Side-chain changes in an antibody Fv against a DUF3572 family protein

The target is a DUF3572 family protein from Pseudomonadota: MPRLRPDRITPDDAETIALQALGFLADDPQRVSRFLSLTGTDPGQLRAEAKNRDFQVATLDYMLSDESLLLAFCQEAGIDPIAIGPAHALLSGQS

The starting Fv, numbered sequentially along each chain, is: VH: QVQLVQSGAEVKKPGASVKVSCKASGYIHTIDQMNWMRQAPGQGLEWMGWILPNKGGTKYADKFQGRVTFTLDTSISTAYMELSRLRSDDTAVYYCARLYPKDRKLDYWGQGTLVTVSS VL: DVVMTQSPLSLPVTLGQPASISCRSSQSLEDILGDNLLHWYLQKPGQSPQLLIYKASNRFSGVPDRFSGSGSGTDFTLKISRVEAEDVGVYYCMQSLDSRITFGQGTKLEIK

A model of the two together, with the target as the first chain:
């Protein structure tokens, strides 16, 4: 089992990344409003939807569609950007 | 189970640099962070920053920006902290610790490395 | 930066009696899931810090059940139901909601 292998993440890691991405969006009213509008999500349901795997996939899809947003998230959360694609694949079942 | 073993104590003169190593054994997840803290004699814990295990992305506390550098040697599972232009008030025990991202807790700590800066 | 304020800073306690340590943050530590990213550490004399409580109220593996944590938002408490000699040391709260981790000043627990 390789130690410190940056391209190897677990399903728990993938969920952690998606939840941290959602938290990053929620910390900025403009960012979260745009995301919620695009996903058709009621702000009052955000916490319940956070555990929904399809919503987690949508969150990472949104991040992957905007490079500057993705890099801002990764720097703030302390997530290596190389992990985002694998996390998305795991959550969407494309591992 | 992760174990973090740090390099031994160092004595330095003002103006020098010090490089402390932190060797990890056991399983480290790709998204784990290696964090560095220090503790001056009789004082509390002070966060210095973190390094990521892949390409070595870093964040430094404002106080240390420009004086501290974190690096990795992934071939030997070792993180390094280098502090330059040392002053007497840099005398402290330096710790590495793993942050587990799911709970964002510092669950495994190195044994500490005493760095003494004296003229 | 999130400021973490502990009280008391010095806590002399009689063996077998309860102890309580307060930690207050300058902003809420609650994440998107409602978890509070506040953790408690004990540093025994001459040792590295060790994790006691994570996410406000969860005991870490191997921590005795006389330790408990509570609180939410900005106000948190660590309690020891019956202080034992091995509980001597400095207790720190720590927040990790922000990527810039911060610690409280520490509370030195001593047996009187």
């Amino acid at each position: 089992m390789p130690r410190l292998r940056p391209d190897r993440i677990t399903p728990d890691d993938a969920e952690t990344i998606a939840l941290q991405a959602l938290g990053f969006l929620a910390d900025d009213p403009q960012r979260v409003s745009r995301f919620l509008s695009l996903t058709g999500t009621d702000p009052g349901q955000l916490r319940a939807e956070a555990k929904n795997r399809d919503f987690q996939v949508a969150t990472l899809d949104y991040m992957l569609s905007d490079e500057s947003l993705l890099l801002a998230f990764c720097q703030e959360a302390g997530i290596d950007p190389i992990a985002i694609g694998p996390a998305h694949a795991l959550l969407s079942g494309q591992s | 189970q992760v174990q973090l073993v740090q390099s031994g104590a160092e004595v330095k003169k003002p103006g020098a640099s010090v490089k402390v190593s932190c060797k990890a054994s056991g399983y480290i997840h790709t998204i784990d962070q290696m964090n560095w803290m220090r503790q001056a004699p009789g004082q509390g814990l002070e966060w210095m920053g973190w390094i990521l295990p892949n390409k070595g992305g870093t964040k430094y506390a404002d106080k240390f920006q420009g004086r501290v550098t974190f690096t990795l040697d992934t071939s030997i599972s070792t993180a390094y902290m280098e502090l330059s232009r040392l002053r007497s008030d840099d005398t402290a025990v330096y710790y590495c610790a793993r942050l587990y991202p799911k709970d964002r807790k510092l669950d495994y700590w190195g044994q500490g490395t005493l760095v003494t800066v004296s003229s | 930066d999130v400021v973490m304020t502990q009280s008391p800073l010095s806590l002399p306690v009689t063996l077998g009696q309860p102890a309580s340590i307060s930690c207050r943050s300058s902003q809420s530590l609650e994440d998107i899931l409602g978890d509070n990213l506040l953790h408690w550490y004990l540093q025994k004399p001459g040792q590295s810090p060790q994790l006691l409580i994570y996410k406000a109220s969860n005991r870490f593996s191997g921590v005795p059940d006389r330790f408990s944590g509570s609180g939410s938002g900005t106000d948190f408490t660590l309690k020891i139901s019956r202080v034992e000699a091995e509980d001597v040391g400095v207790y720190y709260c720590m927040q990790s909601l922000d990527s810039r981790i911060t610690f409280g000043q520490g509370t030195k627990l001593e047996i009187k």

All structures and binding changes described here are computed predictions rather than laboratory measurements.

Trial 1 changes VH threonine 30 to tryptophan in CDR-H1, and the calculation strongly disfavors it. VH Thr30 rests against target Ile9, whereas the tryptophan variant cannot be placed reliably. The large indole may not fit a space suited to threonine, but without a dependable structure that remains a guess. The starting design stays as the reference, the best design so far, on which each new mutation is made and against which it is judged.

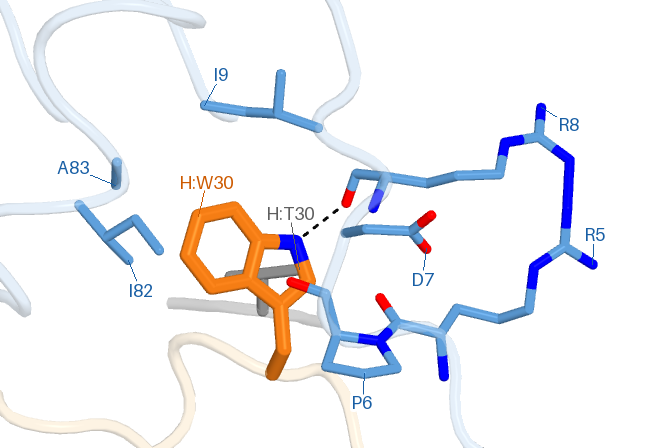
VH threonine 30 to tryptophan near target Arg5, Ile9 and Ile82, with the old side chain gray, the new one orange and target residues blue. Here and below, any dashes link polar atoms that lie close in one sampled model; only those that persist from model to model count as bonds in the text.

Trial 2, VH proline 101 to glutamine in CDR-H3, is expected to enhance affinity. Proline offers only a backbone hydrogen bond to target Gln20. Glutamine keeps it and adds side-chain hydrogen bonds to target Gln20 and the backbone of target Ala77 and Gly78. Its amide can both donate and accept, and bridging two parts of the target this way probably explains the gain. VH Gln101 joins the reference.

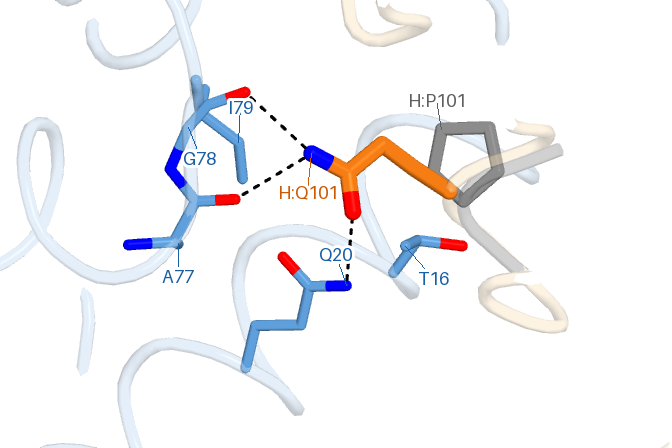
VH proline 101 to glutamine, with target Gln20, Ala77 and Gly78.

In trial 3, VH isoleucine 31 to asparagine in CDR-H1 underperforms badly in silico. Isoleucine lies across Asp13, Thr16 and Ile17 on a target helix, while the smaller, polar asparagine reaches only the last of these. VH Gln101 also loses its backbone bond to target Gln20 and its bond to target Ala77. The isoleucine therefore seems both to cover the helix and to steady the neighboring loop, and it is retained.

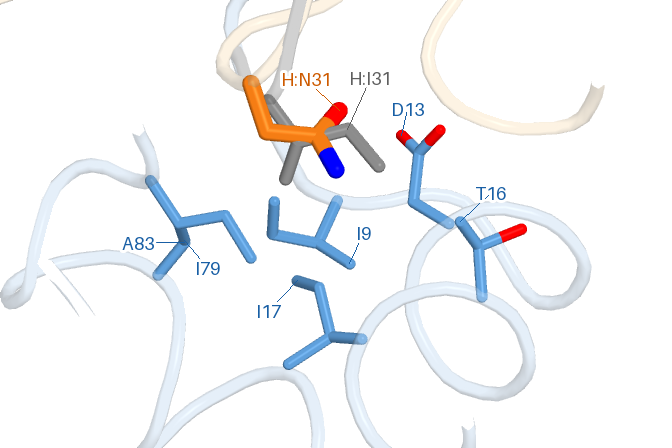
VH isoleucine 31 to asparagine, with target Ile9, Asp13, Thr16 and Ile17.

Trial 4 mutates VL leucine 33 to valine in CDR-L1 and is favored by the calculation. Both side chains sit against target Leu19 and Lys51, so the contacts do not explain the difference. Valine is shorter and branches nearer the backbone, which might ease the fit. VL Val33 is carried forward alongside VH Gln101.

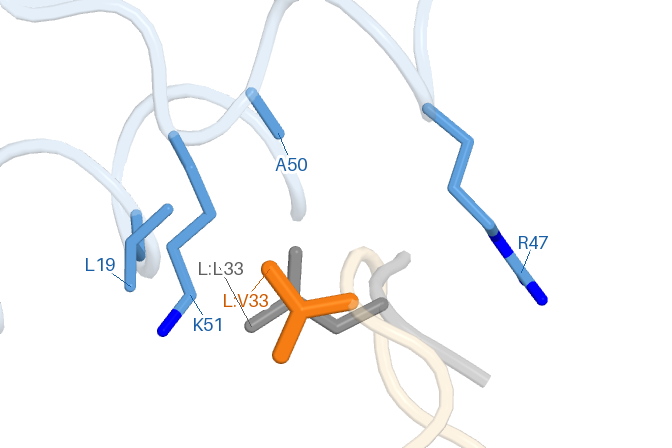
VL leucine 33 to valine, with target Leu19 and Lys51.

Trial 5 repeats VH isoleucine 31 to asparagine on the updated reference, and it is expected to reduce affinity sharply. Contact with target Asp13 and Thr16 disappears again, leaving only target Ile17. The same two VH Gln101 bonds break, as does one from VH Gln33 to the backbone of target Ala77. A penalty in two backgrounds strengthens the case for a hydrophobic side chain here, and the mutation is dropped.

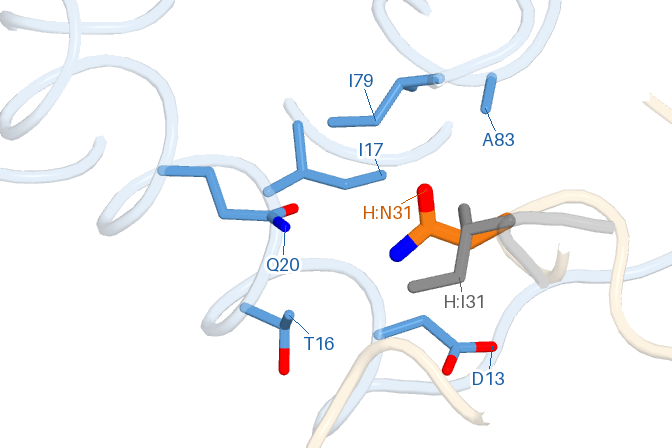
VH isoleucine 31 to asparagine, with target Asp13, Thr16, Ile17 and Gln20.

Trial 6, VH asparagine 54 to glycine in CDR-H2, leaves predicted affinity about the same. Asparagine touches target Leu4 and hydrogen-bonds to target Asp80. Glycine gives up the first contact but bonds to the aspartate through its backbone, while VH Thr30 and VH Lys55 settle against target Ile82. These contacts may make up for the missing side chain. The reference is unchanged.

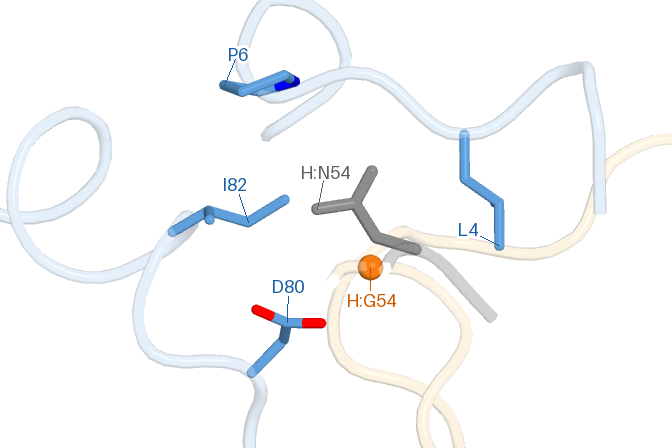
VH asparagine 54 to glycine, with target Leu4, Asp80 and Ile82.

Trial 7 changes VH lysine 59 to asparagine in CDR-H2, and the calculation shows no clear preference. The lysine forms a salt bridge with target Glu76, whereas asparagine only grazes target Gln75. The backbone bond from VH Gln101 to target Gln20 also goes. However, VL Asp98 no longer sits close to the similarly charged target Glu76, so reduced repulsion may offset the losses. VH Lys59 stays.

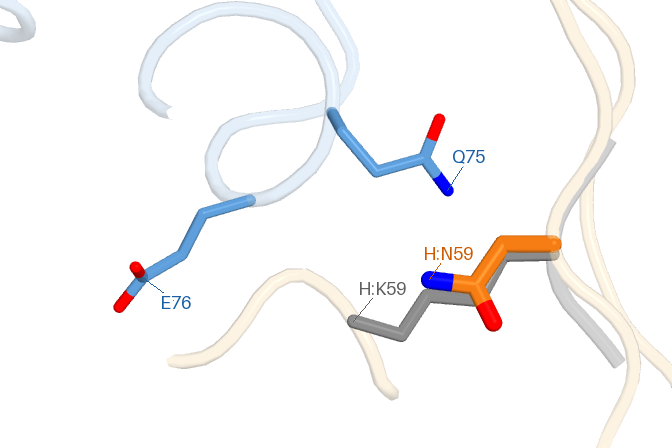
VH lysine 59 to asparagine, with target Gln75 and Glu76.

In trial 8, VH lysine 102 to methionine in CDR-H3 is expected to hurt considerably. Methionine has a similar reach and still touches target Asp12, but it cannot form lysine's salt bridge. New contacts with target Leu4 and Arg5 elsewhere do not compensate. VH Gln101 loses its backbone bond to target Gln20 too, but trial 7 tolerates that, making the missing charge the likelier cause. The reference keeps its lysine.

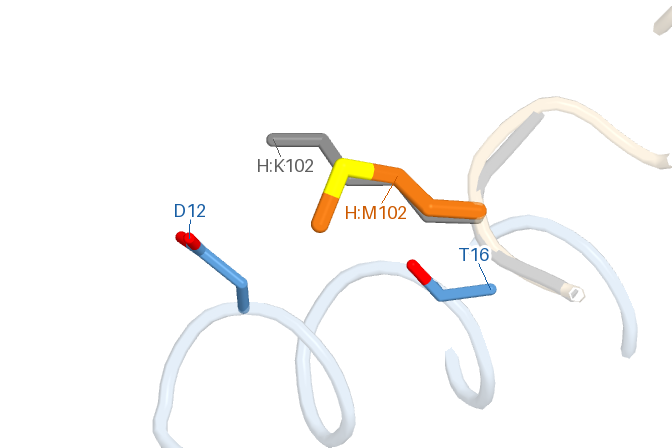
VH lysine 102 to methionine, with target Asp12 and Thr16.

Trial 9, VL valine 33 to tyrosine, is heavily disfavored by the calculation. Valine contacts target Leu19 and Lys51. Tyrosine contacts target Leu19 and Ala50 and adds a hydrogen bond to the former's backbone. Meanwhile, VL Glu30 loses its salt bridge with target Arg47, VL Ile32 leaves target Leu46, and VL Ser99 loses its bond to the backbone of target Glu76. The bulky ring appears to displace its neighbors at a cost greater than its own contribution. Valine is retained.

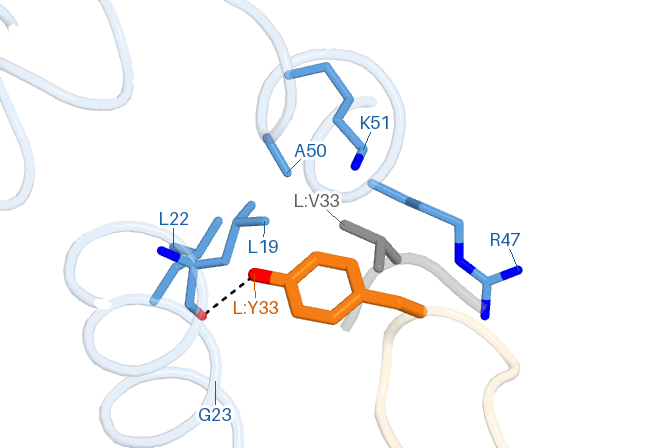
VL valine 33 to tyrosine, with target Leu19, Arg47, Ala50 and Lys51.

Trial 10 mutates VH tyrosine 27 to phenylalanine in CDR-H1 and performs on a par with the reference in silico. Tyrosine merely brushes target Arg8. Phenylalanine leans on target Arg5, and VH Ile28 picks up target Leu4. The hydroxyl seems dispensable, and the added contacts with the target's N-terminal loop bring no evident benefit. The mutation is not kept.

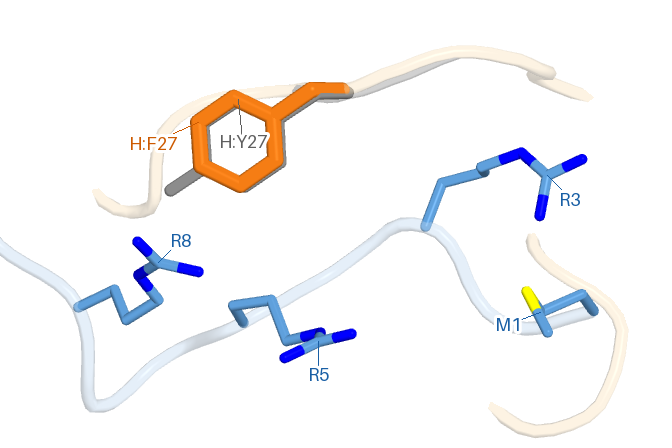
VH tyrosine 27 to phenylalanine, with target Arg3, Arg5 and Arg8.

In trial 11, VH glutamine 33 to asparagine in CDR-H1 is expected to help. Glutamine bonds to the backbone of target Ala77 and Gly78, while asparagine, one methylene shorter, bonds only to the glycine. Elsewhere, VH Trp50 gains contact with target Gln75, VH Gln101 meets target Ile79, and VL Ser99 forms a backbone-to-backbone bond with target Glu76, although VH Lys59 loses its salt bridge. The shorter amide may let this stretch of the target seat more closely. VH Asn33 enters the reference.

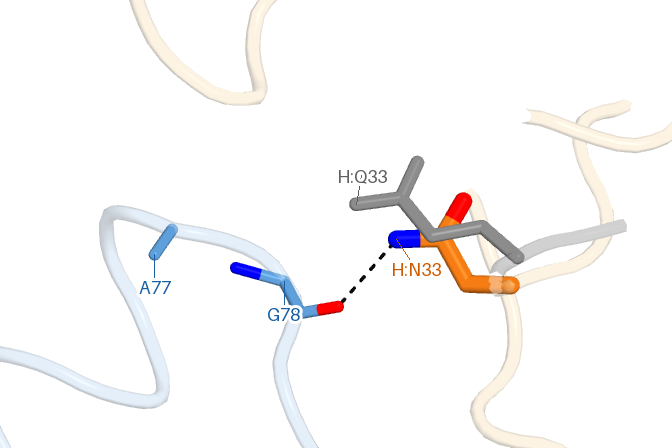
VH glutamine 33 to asparagine, with target Ala77 and Gly78.

Trial 12, VL aspartate 98 to glycine in CDR-L3, is neutral in the calculation. Aspartate presses against target Glu76, bringing two negative charges together, and glycine hardly reaches it. However, VL Ser99 trades two bonds to that glutamate's backbone for packing and a bond to its side chain. This rearrangement may cancel any relief from removing the charge. VL Asp98 remains.

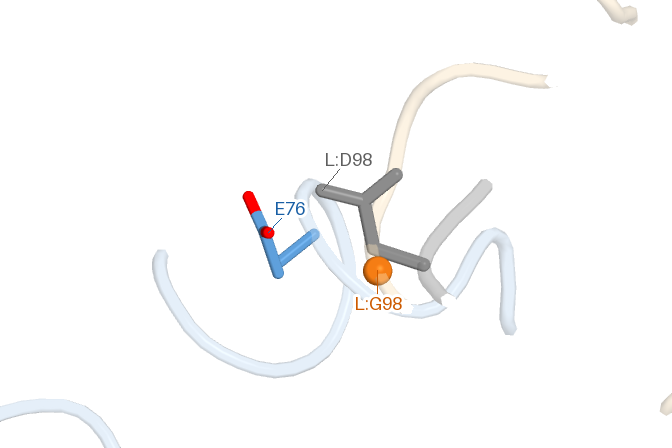
VL aspartate 98 to glycine, with target Glu76.

Trial 13 changes VH glutamine 101 to histidine and is expected to reduce affinity greatly. Glutamine's bonds to target Gln20, Ala77 and Gly78 and its contact with target Ile79 give way to a hydrogen bond with target Asp13. VH Ile31 also loses target Thr16, and new CDR-L3 interactions with target Gln75 and Glu76 do not rescue the design. Histidine is polar too, but its rigid ring apparently cannot reproduce the amide's geometry. Glutamine stays.

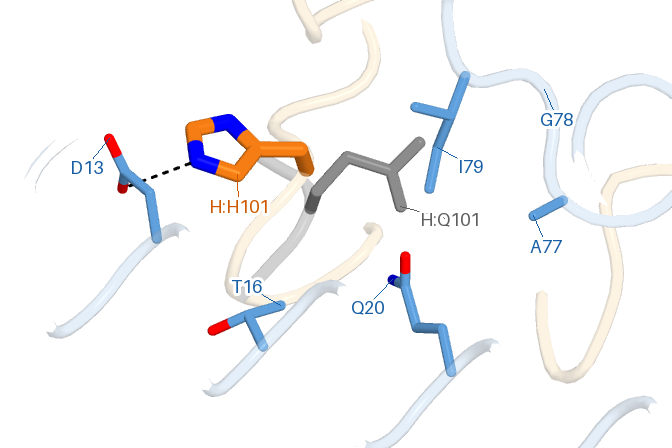
VH glutamine 101 to histidine, with target Asp13, Gln20, Ala77, Gly78 and Ile79.

In trial 14, VH isoleucine 28 to tyrosine in CDR-H1 is expected neither to help nor to hurt. Isoleucine touches target Met1, and the larger tyrosine covers target Pro2 as well. Framework residue VH Ser77 loses its own contact with that proline, so the change looks like an even exchange at the target's tip. The reference stands.

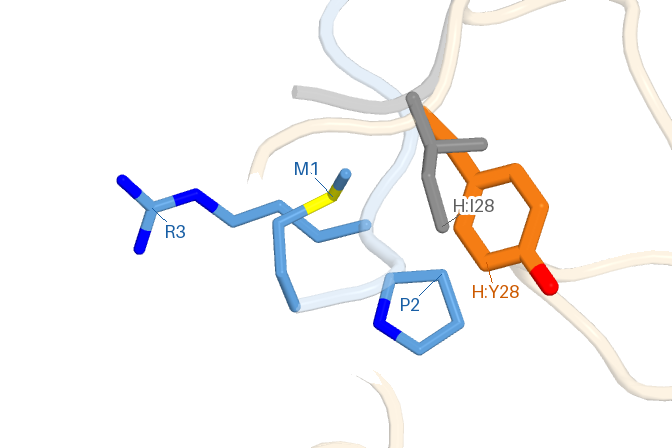
VH isoleucine 28 to tyrosine, with target Met1, Pro2 and Arg3.

Trial 15, VL valine 33 to leucine, roughly matches the reference in silico. Valine now contacts only target Leu19. Leucine adds target Lys51, but VL Ile32 loses target Leu19 and VH Ser77 loses target Pro2. Since valine outperforms leucine in trial 4, its advantage may depend on the rest of the design and should be read cautiously. VL Val33 is kept.

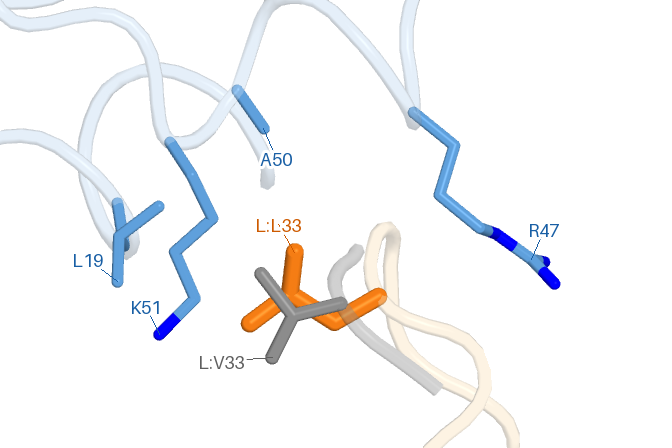
VL valine 33 to leucine, with target Leu19, Ala50 and Lys51.

Trial 16 mutates VH tyrosine 27 to glutamate, with little expected effect on affinity. In this reference the tyrosine lies against target Arg3, while glutamate finds no lasting partner despite the target's nearby arginines. VH Ile28 gains target Leu4, VH Thr30 bonds to the backbone of target Arg5, and VH Ser77 loses target Pro2. The target's N-terminal loop seems to accept several comparable arrangements. The mutation is not carried forward.

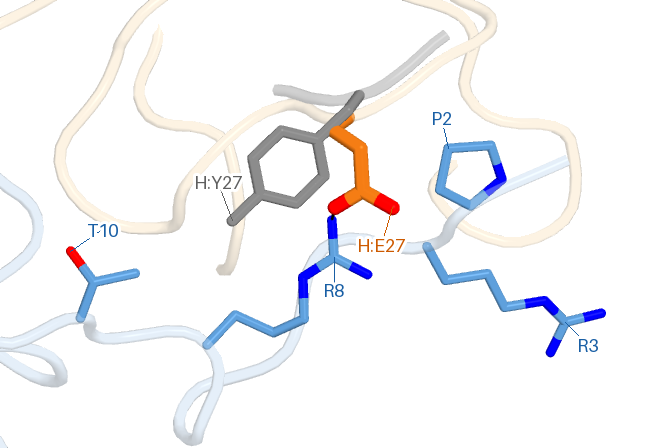
VH tyrosine 27 to glutamate, with target Pro2, Arg3 and Arg8.

The best design overall is the reference set in trial 11, which combines VH proline 101 to glutamine, VL leucine 33 to valine and VH glutamine 33 to asparagine. It far outperforms the start in silico, and its interface is predicted with confidence.

Its sequence is: VH: QVQLVQSGAEVKKPGASVKVSCKASGYIHTIDNMNWMRQAPGQGLEWMGWILPNKGGTKYADKFQGRVTFTLDTSISTAYMELSRLRSDDTAVYYCARLYQKDRKLDYWGQGTLVTVSS VL: DVVMTQSPLSLPVTLGQPASISCRSSQSLEDIVGDNLLHWYLQKPGQSPQLLIYKASNRFSGVPDRFSGSGSGTDFTLKISRVEAEDVGVYYCMQSLDSRITFGQGTKLEIK

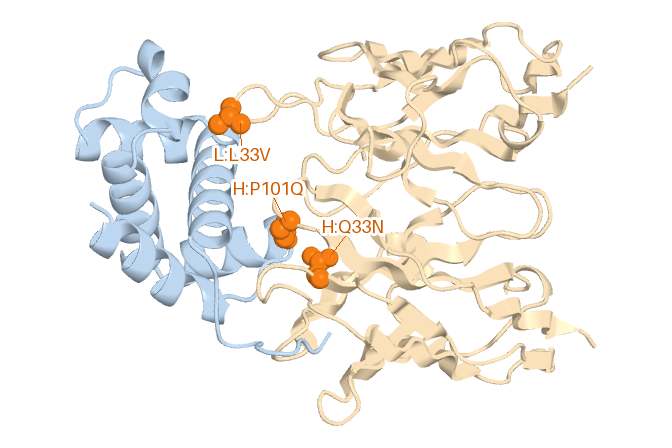
The whole final complex, with the target pale blue, the binder pale orange and the side chains that differ from the start as orange spheres.

Against this target, the predictions favor amides of suitable length facing target Gln20 and the backbone of target Ala77 and Gly78: glutamine at VH 101 and asparagine at VH 33. They also favor a hydrophobic isoleucine at VH 31 across target Asp13, Thr16 and Ile17, and a positive charge at VH 102 opposite target Asp12. On the VL side, they favor a modest aliphatic residue at position 33 against target Leu19, leaving room for VL Ile32 to meet target Leu22 and Leu46 and for VL Glu30 to pair with target Arg47.

The calculation argues against tryptophan at VH 30, tyrosine at VL 33, asparagine at VH 31, methionine at VH 102, and histidine or proline at VH 101. It is largely indifferent to the substitutions tried at VH 27, 28, 54 and 59 and at VL 98, which look like the positions with most freedom to vary.